The nanobody in this study covered a patch of β-strands and adjoining loops on an Ig-like domain-containing protein from Papilionoidea, a surface where hydrophobic side chains lie among charged ones. All structures and binding effects described here were predicted by computation, and none was measured at the bench.

Target sequence: MYFKIITLHLLVGALTITAIDLDVTGEWKTDLGWEVICTWETWRNDTLQSVRLYNNGQQFMIYRPEKHGQSRTEIFRTPEKIMNVDCAITTDKGQKGRCILILEPYQPPLYDFTYTCEVSGERPMFRMGKKDFHVRVLVPPSNAELTVITSNDPSSPRVTLNCSSSGLPAPSLQWTVGDNKVQADFARRGWNGTSKLWQSWSSFTYTRSDPTQIVACTPEASSNSEIIRGKKAVLHI

Starting nanobody: QLQLVESGGGLVQAGGSMRLSCAASRNIRNYSMGWHRQAPGKQRELVAKILRTYTFYADSVKGRFTISRDNTKNTVYLQMNSLKVEDTAVYYCAAFVGSELQWYWGQGTQVTVSS

Predicted structure:
């Protein structure tokens, strides 16, 4: 009985020794742009020294809390368009707080970048926490465009098809015959500097059969472990 | 050139209420908007601020003051309830425009709380 009580106290003590609880989340809001939120909760005896924000490793902001709501926030010039940043603490020593970052409205970012939130505690523990949020640019794949490249020659047993789709990142193009996935002849991509999108294209050579089959091309892209598909194109051969 | 014009200040008895308004000359939807005040002989201090739906209040005004805004009117409000003599100050509307790295200030409006 006595050893169980001692063991429980040691386990509870070990469970309360944790790093800074630091979280960075982001959301694309239509018409409003990216909203990135850094939240922190430090160890209960810590005093917040500062919060720093970085864009692609380059510091652009430091926040130092002061009493009576008057804070020192220094914002440095950055090459990216940052519409606003605002930080606030909810406890006297800054143990809990958040910073909100708003990026350029009306356009998704055209390329990936990283925001980093760094929280520095002061005495007694001098804890530090650092966490990244990776902004991934996603323009969903356009509807597939399917064309016959070779041969209106009805005596040929084979027909070659081309599929194309555009997006950001470059779409992958998945071929199927009936229900079966099939391998492309090749796939290529090119950057379109005017549209600011990747163009993907792929070819597949189909061997004619009896009965005829549905040949389909489905464009796909992924962001944050989600798969987004464009409308597939089909041809009944 | 963002312009900020405060209104709604004046004389009020302790325990009373007052609403300040700040009209902005352009869209403020993405700006950090706030109210600061300066009492005689004291430094200017932040009272409240708002960015989109996120608000902050100085401890001295929590539960008594409410900041809000109407983006269709480009206007920020400060509802002040349960006023105290210590709330007597010139109240300034302020905006931080992050894309310009620029602060903008109004001319201020006097609030006087009598006992």
């Amino acid at each position: 009985m006595y050893f169980k009580i001692i063991t429980l106290h040691l386990l509870v003590g070990a469970l309360t020794i944790t790093a800074i609880d630091l979280d960075v989340t982001g959301e694309w809001k239509t018409d409003l742009g990216w909203e990135v939120i850094c939240t922190w909760e430090t160890w209960r005896n810590d005093t917040l020294q500062s919060v720093r924000l970085y864009n692609n490793g380059q510091q652009f902001m430091i926040y130092r809390p002061e009493k009576h709501g008057q804070s020192r926030t220094e914002i440095f010039r950055t090459p990216e368009k940052i519409m606003n940043v605002d930080c606030a603490i909810t406890t006297d020593k800054g143990q809990k707080g958040r910073c909100i970052l708003i990026l350029e409205p009306y356009q998704p970012p055209l390329y990936d970048f990283t925001y980093t939130c760094e929280v520095s505690g002061e005495r007694p523990m001098f804890r530090m926490g650092k966490k990244d949020f990776h902004v991934r640019v996603l323009v969903p794949p356009s509807n597939a465009e399917l064309t016959v490249i070779t041969s209106n020659d009805p005596s040929s047993p084979r027909v070659t098809l081309n599929c194309s789709s555009s997006g950001l990142p470059a779409p992958s193009l998945q071929w199927t015959v009936g229900d079966n996935k099939v391998q492309a002849d090749f796939a290529r991509r090119g950057w379109n500097g005017t549209s600011k999108l990747w163009q993907s294209w792929s070819s597949f050579t189909y061997t004619r059969s009896d009965p005829t089959q549905i040949v389909a091309c489905t464009p796909e892209a992924s962001s944050n472990s989600e798969i987004i598909r464009g409308k597939k194109a089909v041809l009944h051969i | 050139q963002l312009q900020l014009v405060e209104s709604g200040g004046g004389l009020v008895q302790a325990g009373g209420s007052m609403r300040l308004s700040c009209a902005a000359s352009r869209n403020i939807r993405n700006y950090s908007m706030g109210w600061h005040r300066q009492a005689p002989g004291k430094q200017r201090e932040l009272v409240a601020k708002i960015l989109r739906t996120y608000t902050f209040y100085a401890d001295s005004v929590k539960g008594r003051f409410t900041i809000s805004r109407d983006n269709t009117k480009n206007t920020v409000y400060l509802q002040m309830n349960s006023l105290k003599v210590e709330d007597t100050a010139v109240y300034y509307c302020a905006a931080f425009v992050g894309s310009e790295l620029q602060w903008y200030w109004g001319q201020g409006t006097q609030v006087t709380v009598s006992s």

Residues are numbered sequentially along each chain, not by an antibody scheme. Each mutant was made from the best design so far and compared with it.

## Mutant 1: S99E

Binder S99, in CDR3, shared a backbone-to-backbone hydrogen bond with target M83. The mutation was predicted to be neutral and was not kept. E99 only grazed M83, suggesting that the bond mattered little.

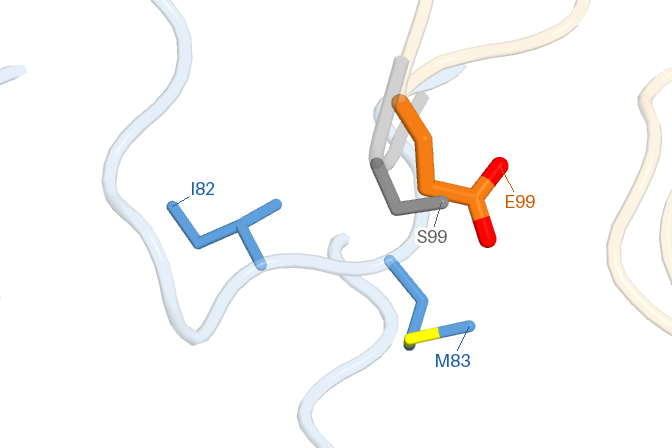
S99E beside target I82 and M83, with the old side chain gray, the new one orange and target residues blue. The close-ups each come from a single predicted structure, whose polar contacts are dashed; a bond that most other predictions lack is treated as absent in the text.

## Mutant 2: R52Y

In CDR2, R52 formed a salt bridge with target E35, hydrogen-bonded to the L32 backbone and lay against L32 and I102. The predicted effect of tyrosine was negative. The mutant could not be placed reliably, but an uncharged ring would forfeit the salt bridge, a plausible cost.

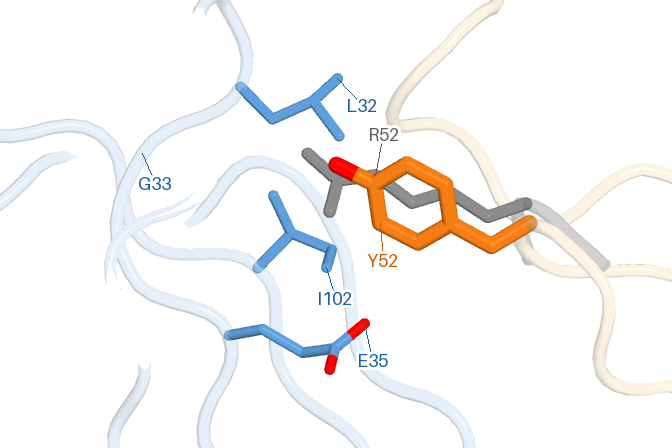
R52Y with target L32, G33, E35 and I102.

## Mutant 3: L51T

L51, also in CDR2, rested on the target strand residues D86, I100 and I102. Threonine was computed to be strongly unfavorable. No dependable pose emerged; the shorter, more polar side chain probably could not cover the isoleucines.

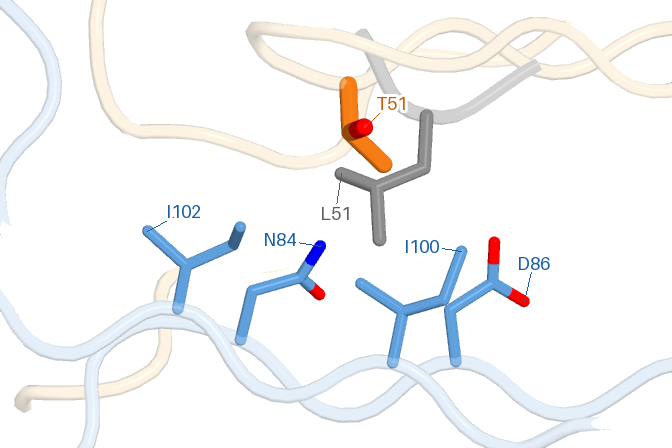
L51T with target N84, D86, I100 and I102.

## Mutant 4: L51H

Histidine replaced the same leucine over target D86, I100 and I102. It was expected to reduce affinity sharply. The binding geometry was uncertain, though a flat, polar ring may be a poor substitute for an aliphatic side chain here.

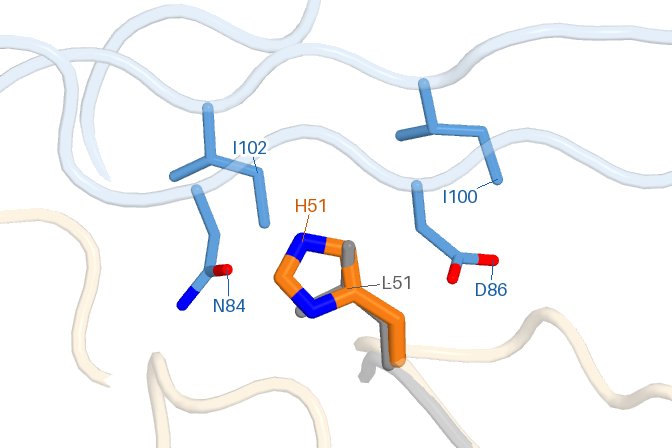
L51H laid onto the earlier design's pose, with target N84, D86, I100 and I102.

## Mutant 5: R29V

Binder R29, in CDR1, leaned on target L32. Valine was predicted to be neutral, so arginine stayed. V29 had no consistent partner, while binder F56 picked up target I89, which may have offset the loss.

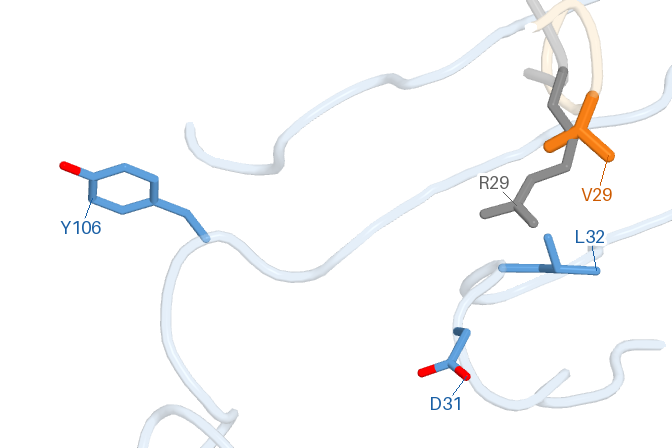
R29V with target D31, L32 and Y106.

## Mutant 6: L51Y

Tyrosine was placed where binder L51 met target D86, I100 and I102. The mutant was far inferior by the score and had no trustworthy pose. With a smaller residue and two rings all disfavored, the site seemed to need leucine's shape, its nonpolar character, or both.

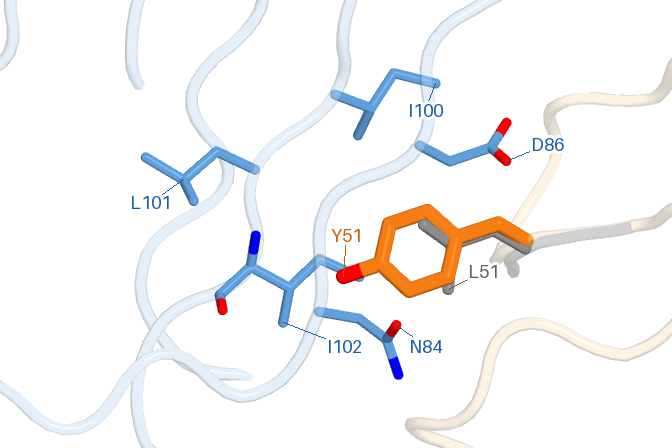
L51Y laid onto the earlier design's pose, with target N84, D86, I100, L101 and I102.

## Mutant 7: G98L

G98, in CDR3, made only glancing contact with target M83 and N84. Leucine was predicted to be beneficial, and this became the best design so far. L98 packed against target I75, N84 and V85, probably burying surface that glycine, with no side chain, had left open.

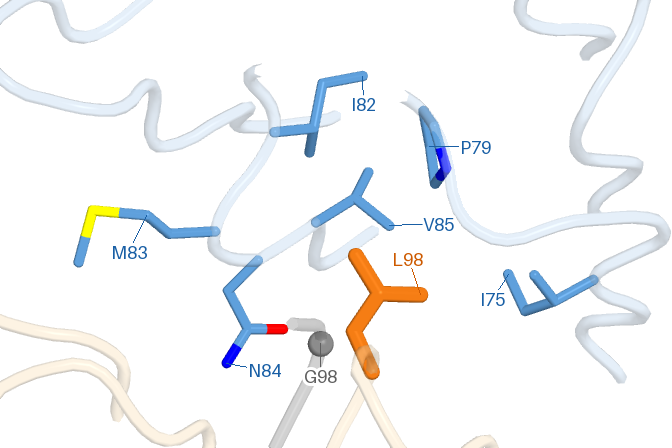
G98L with target I75, P79, I82, M83, N84 and V85.

## Mutant 8: R52N

Asparagine replaced the CDR2 arginine that had paired with target E35 and touched L32 and I102. The mutation was computed to be unfavorable, and the complex was not modelled with confidence. Asparagine can donate hydrogen bonds, but it lacks the charge and reach that presumably suited E35.

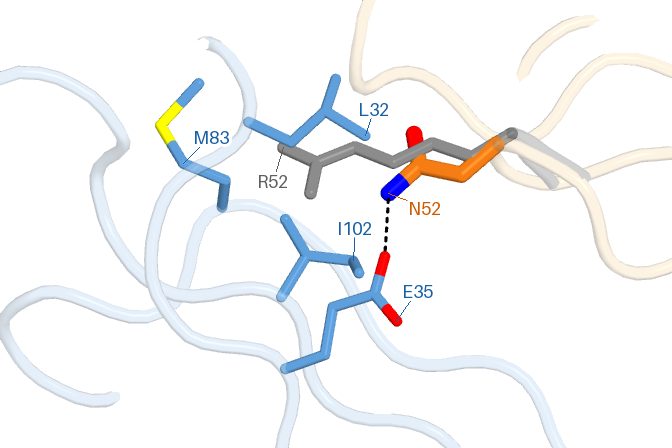
R52N with target L32, E35, M83 and I102.

## Mutant 9: Y54L

Y54, in CDR2, hydrogen-bonded to target E35 and sat against E35, I37 and I100. The predicted effect was positive, and the mutation was carried forward with G98L.

L54 kept target I100 but otherwise changed partners, meeting D86, C87, A88 and R98. Elsewhere, binder R29 gained a hydrogen bond to the target D31 backbone, binder T53 gained one to target R98, and binder S32 reached target D86. Binder L98 lost target V85. The smaller side chain may have let CDR2 settle better onto the strands, outweighing the lost hydroxyl bond.

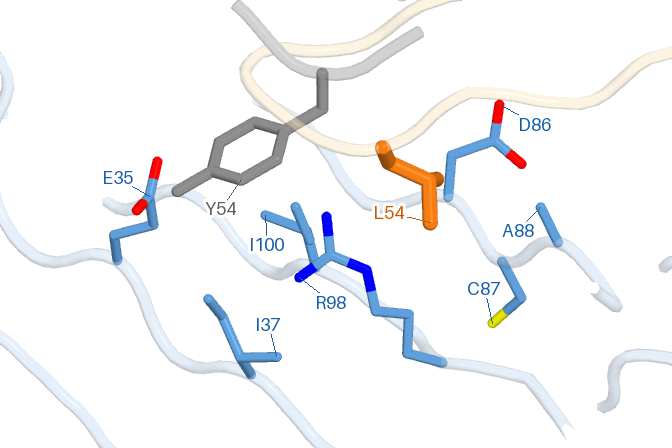
Y54L with target E35, I37, D86, C87, A88, R98 and I100.

## Mutant 10: R29T

Binder R29 now touched target L32 and bonded to the D31 backbone. Threonine was predicted to be highly deleterious. T29 lost the bond and scarcely reached L32, although binder L51 gained contact with target I100. Because valine had been tolerated earlier, arginine may have mattered more in this background, but the contacts did not account for so large a drop.

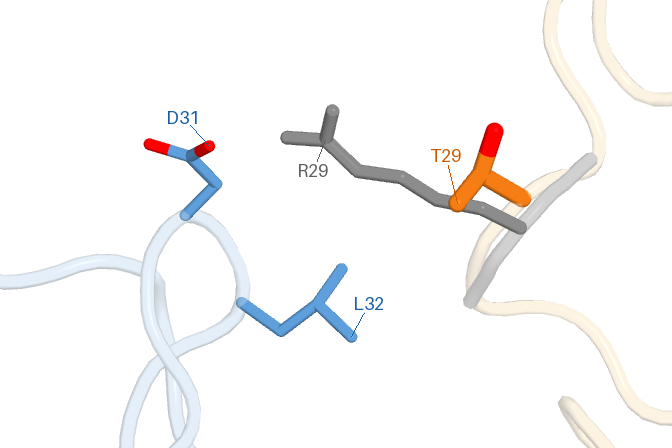
R29T with target D31 and L32.

## Mutant 11: L98F

At this stage binder L98 contacted target I75, I82, M83 and N84. Phenylalanine was expected to enhance affinity, and it was adopted alongside Y54L.

F98 left target M83, retained the other partners and added F60, T78, P79 and V85. Binder L101 also reached target T78. The larger aromatic side chain likely filled this mostly hydrophobic patch more completely. Binder R29 lost its bond to target D31, so that bond appeared dispensable.

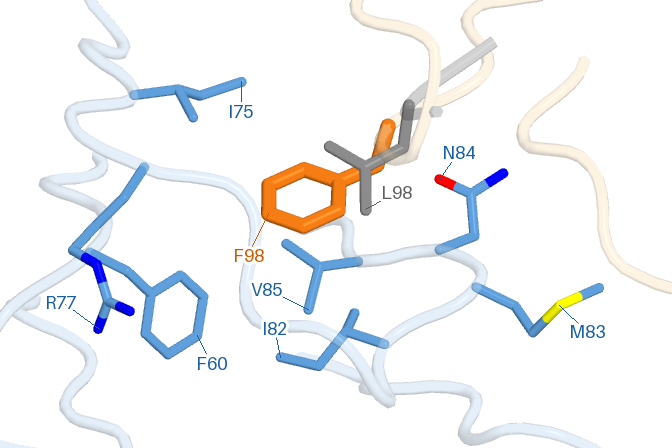
L98F with target F60, I75, R77, I82, M83, N84 and V85.

## Mutant 12: E100D

E100, in CDR3, had no persistent contact with the target. Shortening it to aspartate was computed to be neutral, and the mutation was dropped. D100 was equally unengaged and carried the same charge, which would explain the lack of effect.

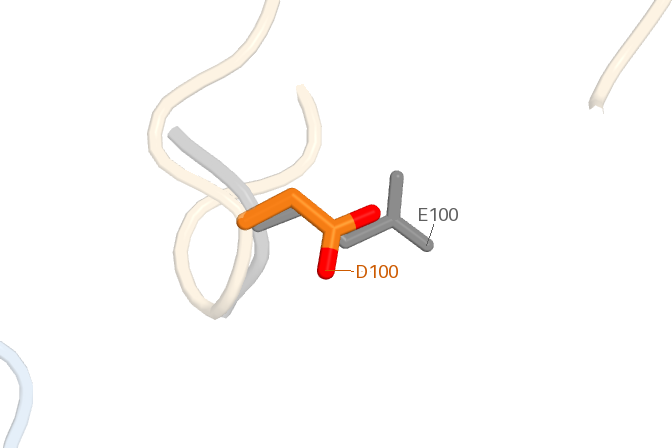
E100D, with no target residue near enough to be drawn.

## Mutant 13: F98R

Binder F98 lay among target F60, I75, T78, P79, I82, N84 and V85. Arginine there had a large negative predicted effect. No reliable pose was found, possibly because burying a charge among mainly nonpolar side chains is costly.

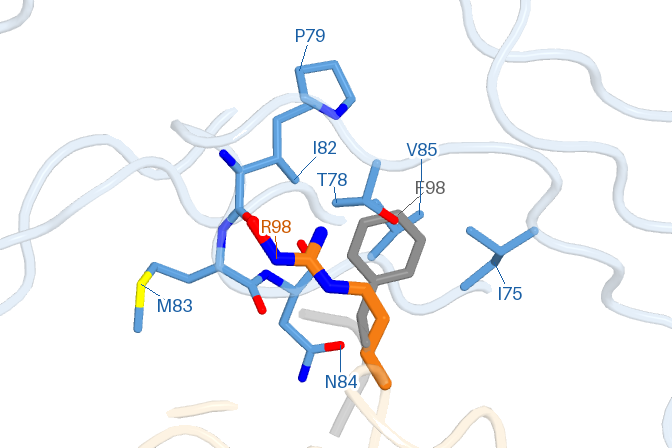
F98R with target I75, T78, P79, I82, M83, N84 and V85.

## Mutant 14: K49D

K49, in CDR2, formed salt bridges with target E66 and D86, lay along D86 and hydrogen-bonded to the C87 backbone. Reversing its charge was expected to reduce affinity greatly. The mutant's placement was uncertain, but aspartate would presumably lose both bridges and repel the two acids.

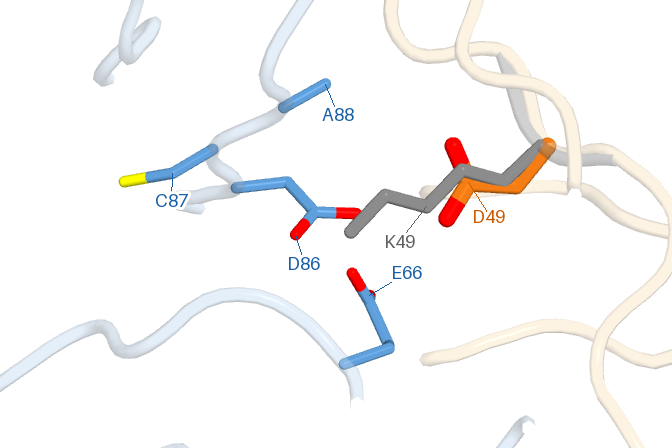
K49D laid onto the earlier design's pose, with target E66, D86, C87 and A88.

## Mutant 15: T55Y

T55, in CDR2, only brushed target A88. The tyrosine mutant was about level by the score and was not retained. Y55 engaged A88 no better, suggesting a peripheral position. Binder F98 gained a backbone hydrogen bond to target N84, while binder F56 lost target E66 and I89.

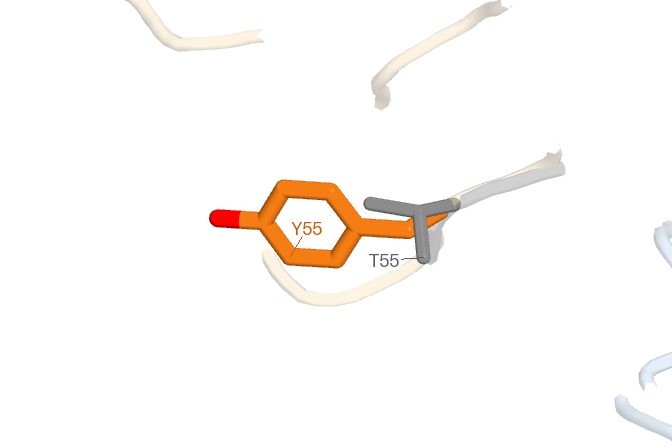
T55Y, with no target residue near enough to be drawn.

## Mutant 16: R52Y

In the design carrying L54 and F98, binder R52 bridged to target E35, touched I102 and sat near the like charge of target K29. Tyrosine was predicted to be strongly deleterious in this background.

Y52 lay against target L32 and I102, and the nanobody shifted. Binder L54 gained target E35, and binder F56 gained target T90 and R98. However, binder R29 and N30 lost target L32 and I102, respectively, and framework R44 lost its backbone hydrogen bond to target Q70. As with the earlier mutations here, the missing salt bridge was a likely cause, and it apparently outweighed any relief of repulsion from target K29.

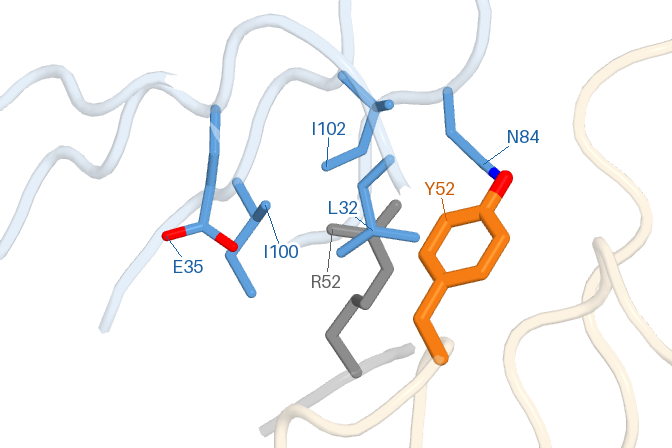
R52Y with target L32, E35, N84, I100 and I102.

## The final design

The best design overall was mutant 11, which differed from the start by Y54L and G98F, the latter reached through leucine. It was far superior to the starting nanobody by the score, and its interface was predicted with confidence.

Final sequence: QLQLVESGGGLVQAGGSMRLSCAASRNIRNYSMGWHRQAPGKQRELVAKILRTLTFYADSVKGRFTISRDNTKNTVYLQMNSLKVEDTAVYYCAAFVFSELQWYWGQGTQVTVSS

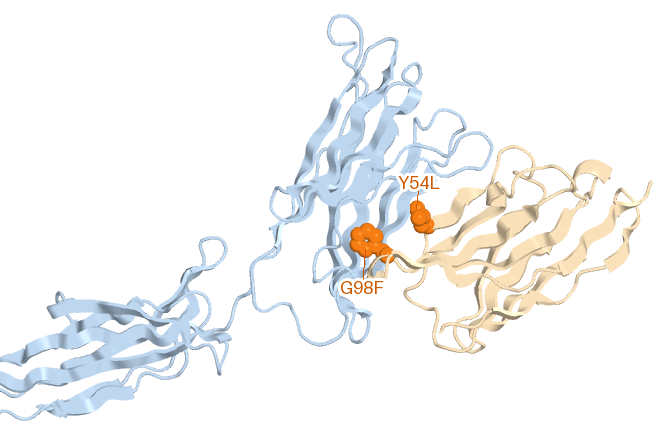
The whole final complex, with the target pale blue, the binder pale orange and the Y54L and G98F side chains as orange spheres.

## What this target wants from a binder

The predictions favored a CDR2 that matched both the charge and the shape of the target's strands. Positive side chains were preferred at binder 49, with lysine between target E66 and D86, and at binder 52, with arginine reaching target E35. Leucine was favored at binder 51, over target D86 and I102, and at binder 54, near target A88 and I100. In CDR3, position 98 did best with a large hydrophobic residue, phenylalanine above leucine, against the patch around target F60, I75 and V85.

The predictions argued against an acid at binder 49, uncharged replacements at 52, polar or aromatic ones at 51, and arginine at 98. Binder R29 was safest left alone, since its replacements gave mixed results and no gain. The single mutations tried at binder 55, 99 and 100 made little predicted difference.